# Side-chain changes in a minibinder against an HTH arsR-type domain-containing protein

The target is a bacterial HTH arsR-type domain-containing protein.

Target sequence: MIEQHALQMNSVFHALGDATRRQMLRDLAGGERTVSELAGPFSISLAAASKHIKVLEGAGMIRREVRGRTHHCRLEPAPLASAHEWLGFYERFWTDRLDALEQLLREEDEKTKP

Starting binder sequence: SMSERLAEYRLELDKAIFEAIVELGPDASYEEVAAGAERRGVDVEALKRALGEEALRQLISFGQKMYRPFREAGLSKEQALDLMLDIAEAFMRQ

Structure prediction before any mutation:
């Protein structure tokens, strides 16, 4: 089951491998944008931005809508929610142990405090 | 604040462990990864005392379970590490 989930998430992980694409997704979390608006912060050509957007669209992570002559992109949250759920075992590890980590830091503070 | 300090410490710890995992591979032993983390400034004995050795083994194992599918998806070592660190930071914001 875990192995099968990882295979299903393969295209999502590939899409997430590029820092520009991750930032595009973060920008879209704030609302839909045109292709031009997504490309603007990165000083990349429209062709380069279109390639990134096609990878995100192919992974099902964004949806593209044509309105007149412009293309609008919006976030599809389900694949990211699935990736987050898959990775939840890691987050729960730290959530369960925050008190122990805090105690470690307080002990370190007492050793080094003038 | 203590909250900010905890977040920074977690991230520094995660960075050292993840860098060791990327260096050594997803199949490296616990002992190898722990030694790699120690070379990167992690006080492994303090972590064992605070968390327990089994918890530290689980942490390293979780990092390897995260890293392997990223590489299988075609990410380079640098891309995989960068994604792993982005994930760790994102969880701290919840």
């Amino acid at each position: 089951m875990i192995e099968q989930h990882a295979l299903q998430m393969n295209s999502v992980f590939h899409a997430l491998g590029d820092a520009t694409r991750r930032q595009m997704l973060r920008d879209l979390a704030g609302g839909e944008r045109t292709v031009s608006e997504l490309a603007g912060p990165f000083s990349i050509s429209l062709a380069a931005a279109s390639k990134h957007i096609k990878v995100l669209e192919g992974a099902g992570m964004i949806r593209r809508e044509v309105r007149g002559r412009t293309h609008h992109c919006r976030l599809e949250p389900a694949p990211l929610a699935s990736a987050h759920e898959w990775l939840g075992f890691y987050e729960r590890f730290w959530t369960d142990r925050l008190d122990a980590l805090e105690q470690l830091l307080r002990e370190e503070d007492e050793k080094t405090k003038p | 604040s203590m909250s900010e300090r905890l977040a920074e410490y977690r991230l520094e710890l995660d960075k050292a462990i993840f860098e060791a995992i990327v260096e050594l591979g997803p199949d490296a032993s616990y002992e190898e990864v722990a030694a790699g983390a120690e070379r990167r400034g992690v006080d492994v004995e303090a972590l064992k005392r605070a968390l327990g050795e089994e918890a530290l083994r689980q942490l390293i194992s979780f990092g390897q379970k995260m890293y392997r599918p990223f590489r299988e998806a075609g990410l380079s070592k640098e891309q995989a590490l960068d994604l792993m660190l982005d994930i760790a930071e994102a969880f701290m914001r919840q």

All structures and outcomes here are computed predictions, not measurements.

Step 1. The first change is L83Y, in helix 5 of the binder, where leucine rests against target L16. The variant scores far below its parent, the starting design, and is dropped. No reliable bound arrangement is predicted for it. The larger, more polar tyrosine probably does not fit the space that leucine fills.

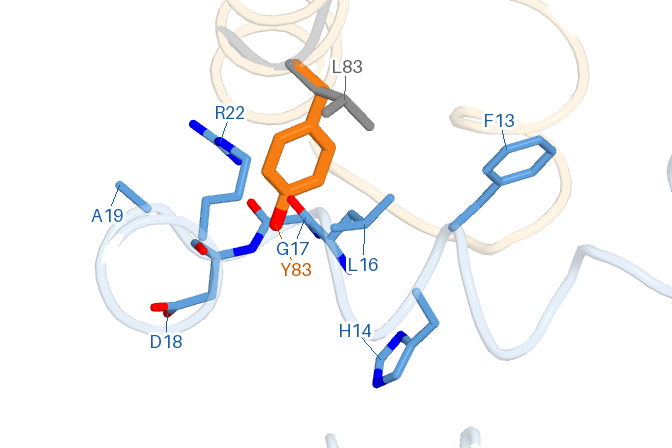
L83Y with the variant laid onto the parent's pose, showing the old side chain in gray, the new one in orange and target residues including F13, L16 and R22 in blue. Each close-up shows one of several predicted models, with close polar atoms joined by dashes; a bond that most other predictions lack is treated as absent in the text.

Step 2. E12S replaces a helix 1 glutamate that has no consistent contact with the target. The score is essentially unchanged, and the parent stays. Serine makes no steady contact either, so the position seems to matter little, although some contacts shift elsewhere.

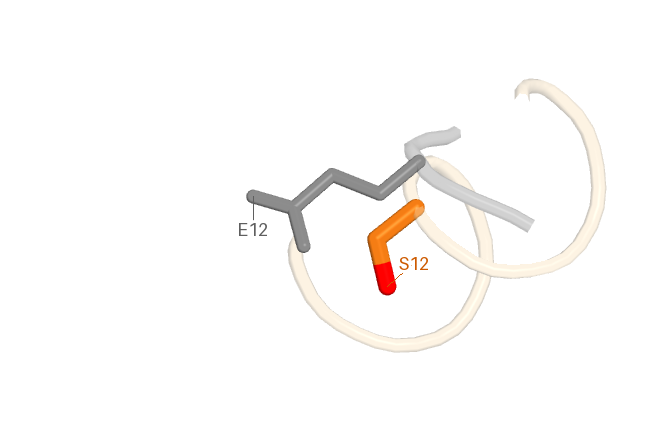
E12S, with no target residue near enough to be drawn.

Step 3. Q79E adds a negative charge to helix 5, at a glutamine that only grazes target G17. This design scores above the parent and takes its place. E79 still just brushes G17, so local contacts do not explain the gain. Elsewhere, binder R10 forms a salt bridge with target E91, and binder E72 gains a backbone hydrogen bond with target N10.

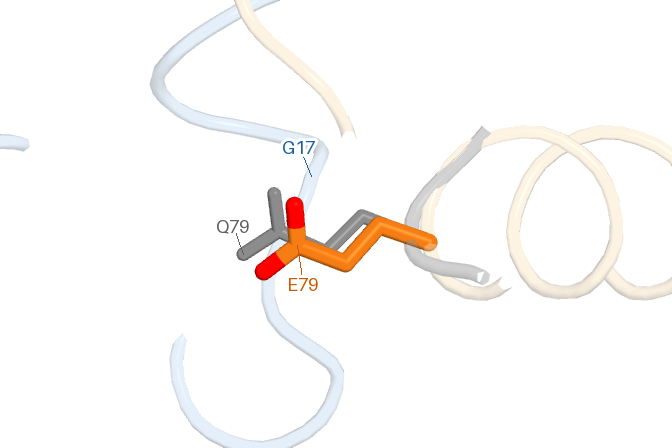
Q79E beside target G17.

Step 4. F62L alters a helix 4 residue that lies against target F89, Y90 and F93. The variant is superior by the score and becomes the parent. Leucine keeps F89 and F93 but gives up Y90, while binder Q58 gains a hydrogen bond to target R97. A smaller hydrophobic side chain may let the helix settle more comfortably against these aromatic rings.

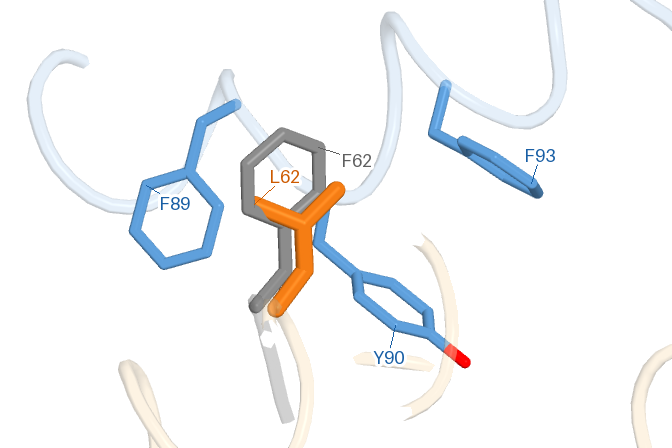
F62L with target F89, Y90 and F93.

Step 5. R10K and K65W are made together. In helix 1, R10 pairs with target E91 and touches W94 and L101; in helix 4, K65 touches target F89. The pair scores below the parent and is discarded. K10 keeps the same partners and W65 adds target W86, but binder Q58 loses target F93 and R97. The bulky tryptophan may displace helix 4, though the effects of the two changes cannot be separated.

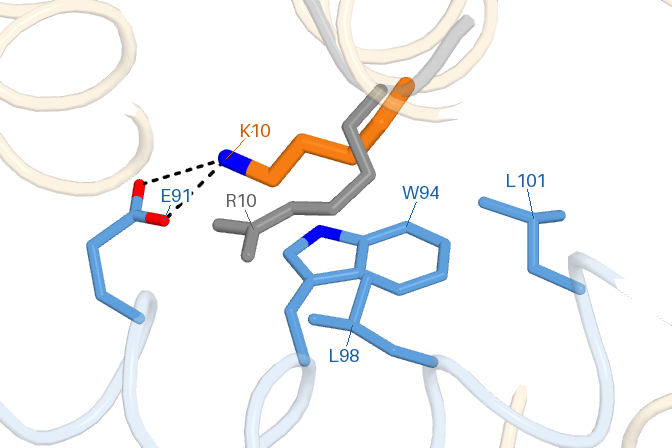
R10K with target E91, W94, L98 and L101.

Step 6. L59H changes a helix 4 leucine nestled among target Y90, F93 and W94. By the score the result is inferior, so leucine remains. Histidine touches the same rings, while the salt bridge from binder R10 to target E91 disappears. A polar ring is probably a poorer match than leucine for this hydrophobic patch.

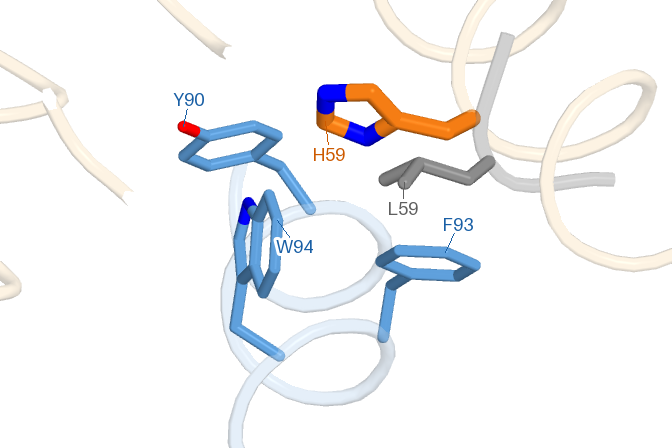
L59H with target Y90, F93 and W94.

Step 7. Y9R is combined with P69M. Y9, in helix 1, lies along target L101, L104 and L105, and P69, in helix 4, meets target F13 and W86. The combination scores above the parent, and both changes are carried forward. R9 retains L101 and L105 and adds a salt bridge to target E108, while M69 keeps proline's partners. The new charge pair may help, as may replacing a proline that could strain the helix, but neither change is tested alone.

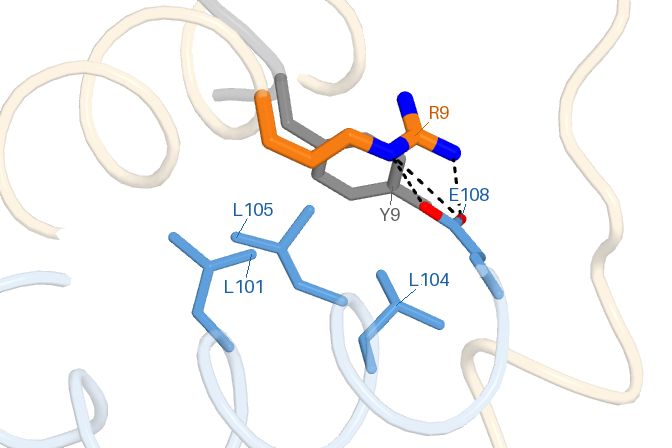
Y9R with target L101, L104, L105 and E108.

Step 8. The changes are F70T, at a helix 4 contact with target F13, and I87D, at a helix 5 contact with target L87 and Y90. The variant falls far below the parent in score and is not kept. T70 still reaches F13. D87 loses both of isoleucine's partners, gains a backbone hydrogen bond with target R26 and sits near the negative target E91. Lost hydrophobic contact and charge repulsion are plausible causes, and the smaller residue at 70 may contribute.

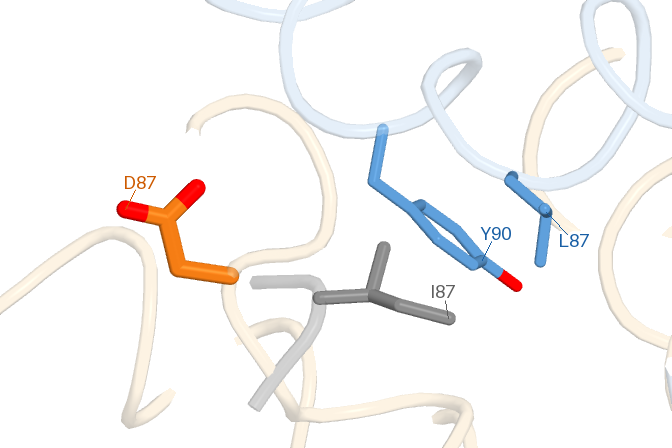
I87D with target L87 and Y90.

Step 9. L13R replaces a helix 1 leucine in only light contact with target W94, L101 and L104. It proves inferior to the parent by the score and is set aside. R13 leans on L104 and forms a salt bridge with target E108, but binder R9 loses target L101 and L105. The second arginine may crowd the first, so that the added charge pair comes at the cost of hydrophobic contact.

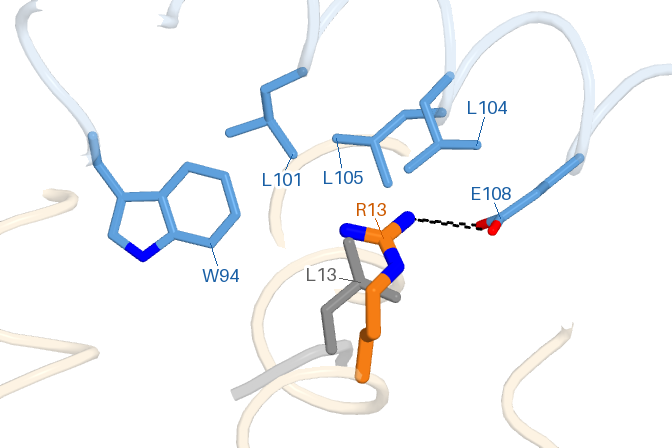
L13R with target W94, L101, L104, L105 and E108.

Step 10. R9Y restores the original tyrosine where arginine touches target L101 and L105 and pairs with E108. It comes with A46L, at a helix 3 alanine that skims target L104 and K111. The design scores about level with the parent, which is retained. Y9 trades the salt bridge for contact with L104, which L46 also reaches. Arginine thus appears dispensable here, which hints that P69M mattered in step 7, although L46 could be compensating.

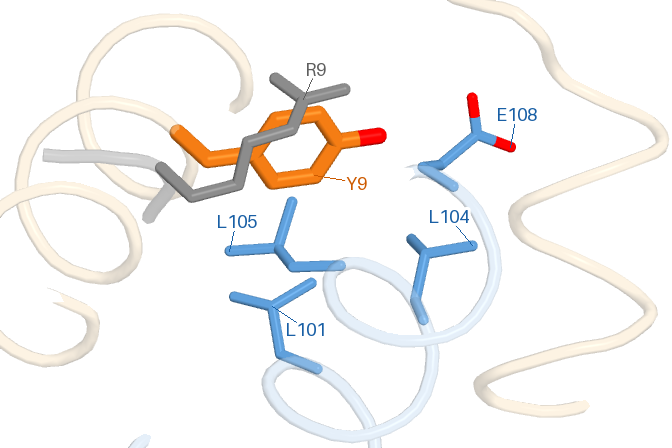
R9Y with target L101, L104, L105 and E108.

Step 11. F70I is paired with D86E. Binder F70 sits against target F13, and D86, in helix 5, forms a salt bridge with target R22. The variant is far inferior by the score, and neither change is adopted. I70 still touches F13, but E86 has no stable partner, and binder Q58 loses its hydrogen bond to target R97. The salt bridge may need aspartate's shorter reach. However, this large drop and that of step 8 both involve removing F70, so its ring may matter too.

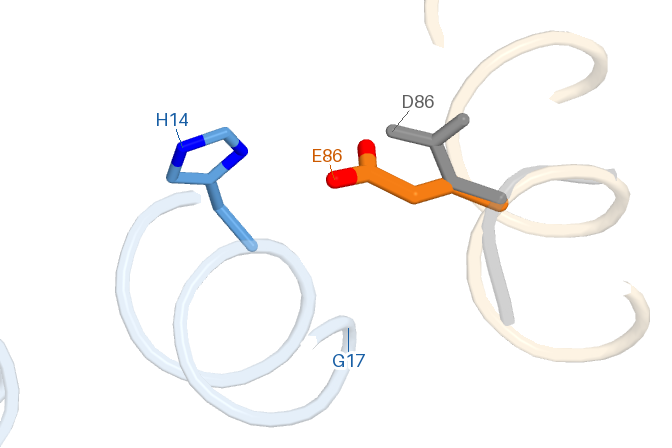
D86E with the old binder laid onto the new pose, showing target H14 and G17.

Step 12. Q58E changes a helix 4 glutamine that touches target F93 and hydrogen-bonds to R97. The score hardly moves, and the parent stands. E58 keeps F93 and now forms a salt bridge with R97. Either polar partner appears to serve this arginine about equally well.

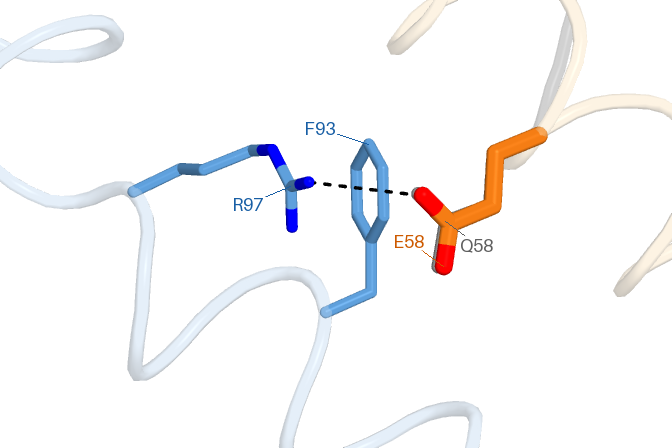
Q58E with target F93 and R97.

Step 13. D43N neutralizes a binder loop residue that forms a salt bridge with target K111. Variant and parent score about the same, and the change is not taken up. N43 has no lasting contact with the target. The lost bridge probably contributes little, as is common for charge pairs at the edge of an interface.

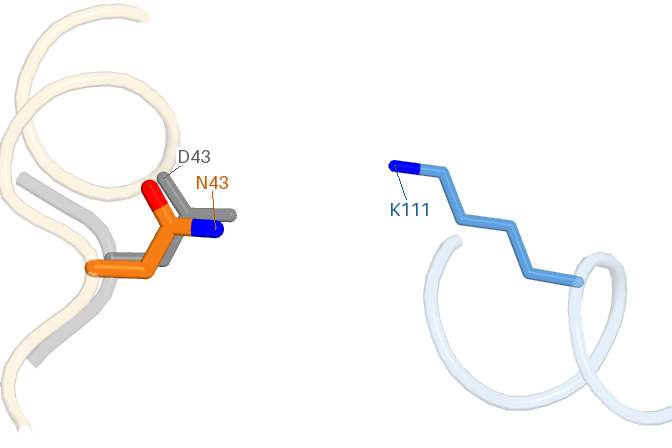
D43N beside target K111.

Step 14. L6F and D14G both fall in helix 1. L6 contacts target L101, E102 and L105, while D14 lies against target Y90 and W94 and hydrogen-bonds to both. Together they score below the parent and are discarded. F6 exchanges L101 for target R106, G14 makes no steady contact, and binder R10 loses W94. Removing the hydrogen bonds and putting a flexible glycine in the helix could account for this, but L6F may share responsibility.

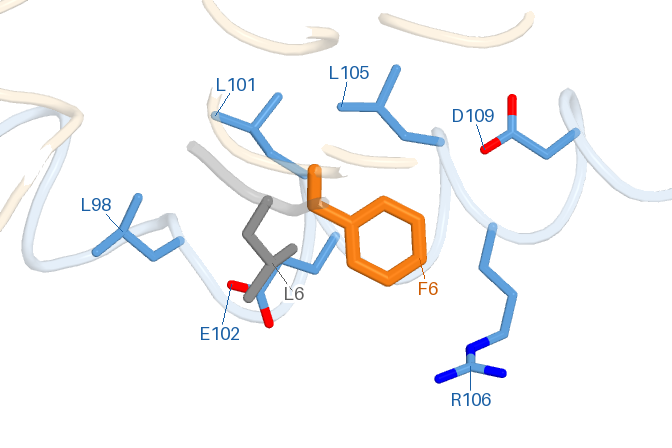
L6F with target L98, L101, E102, L105, R106 and D109.

Step 15. M2F places a ring at the start of helix 1, where methionine touches target E102. There is no real difference in score, so methionine stays. F2 keeps E102 and adds target L105. Extra contact so near the end of the chain appears to be worth little.

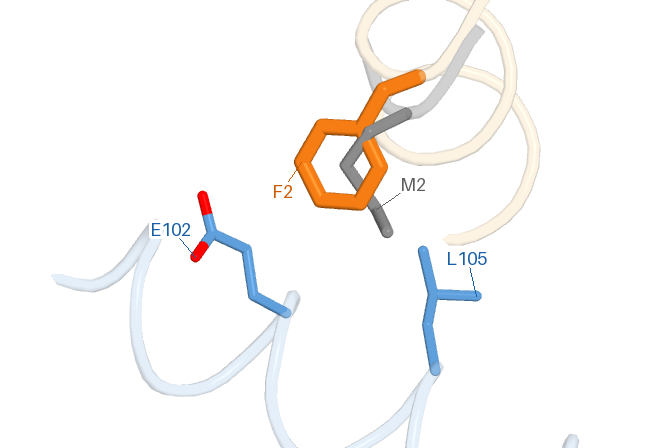
M2F with target E102 and L105.

Step 16. L59F is made with L75N. Binder L59 rests on target F93 and W94, and L75, in a loop, covers target H14 and G17. The variant scores far below the parent and is dropped. F59 touches target Y90 and F93 but not W94, binder D14 no longer lies against W94, and N75 has no consistent partner. The ring may be too bulky at 59 and asparagine too polar at 75, with their shares unresolved.

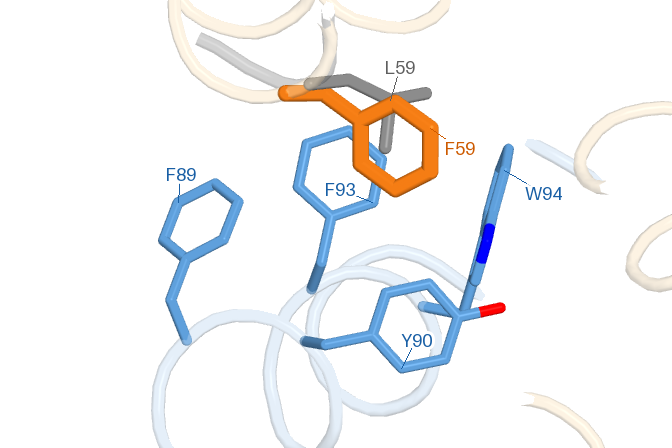
L59F with the old binder laid onto the new pose, showing target F89, Y90, F93 and W94.

The best design is that of step 7, which carries Y9R, F62L, P69M and Q79E. It scores far above the starting design, and its interface is predicted with confidence.

Final binder sequence: SMSERLAERRLELDKAIFEAIVELGPDASYEEVAAGAERRGVDVEALKRALGEEALRQLISLGQKMYRMFREAGLSKEEALDLMLDIAEAFMRQ

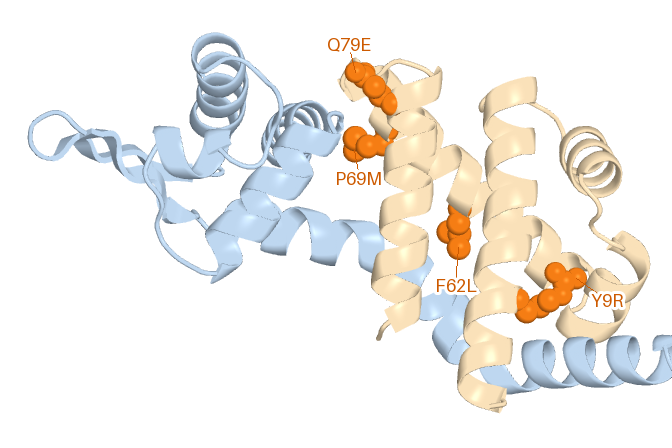
The final complex, with the target in pale blue, the binder in pale orange and side chains that differ from the start as orange spheres.

Against this target, the predictions favor hydrophobic side chains of well-matched size at the center of the interface. Leucines at binder positions 59 and 62 suit the aromatic patch of target F89, F93 and W94. Binder M69 and F70 cover target F13, binder L75 and L83 meet target H14 and L16 respectively, and binder I87 lies on target L87 and Y90. Position 9 accepts arginine against target L101 and L105, or tyrosine when accompanied by L46.

Among polar residues, the predictions favor keeping binder D14 on target Y90 and W94 and binder D86 on target R22, though each was changed only as part of a pair. Glutamate is preferred at binder position 79 for reasons the contacts leave unclear, and either glutamine or glutamate serves at 58. Binder positions 2, 12 and 43 tolerate the changes tried.

The predictions argue against tyrosine at binder position 83, histidine at 59 and arginine at 13. Less directly, they disfavor shrinking binder F70 or putting polar residues at 75 and 87. An extra salt bridge or a larger side chain does not by itself improve predicted binding.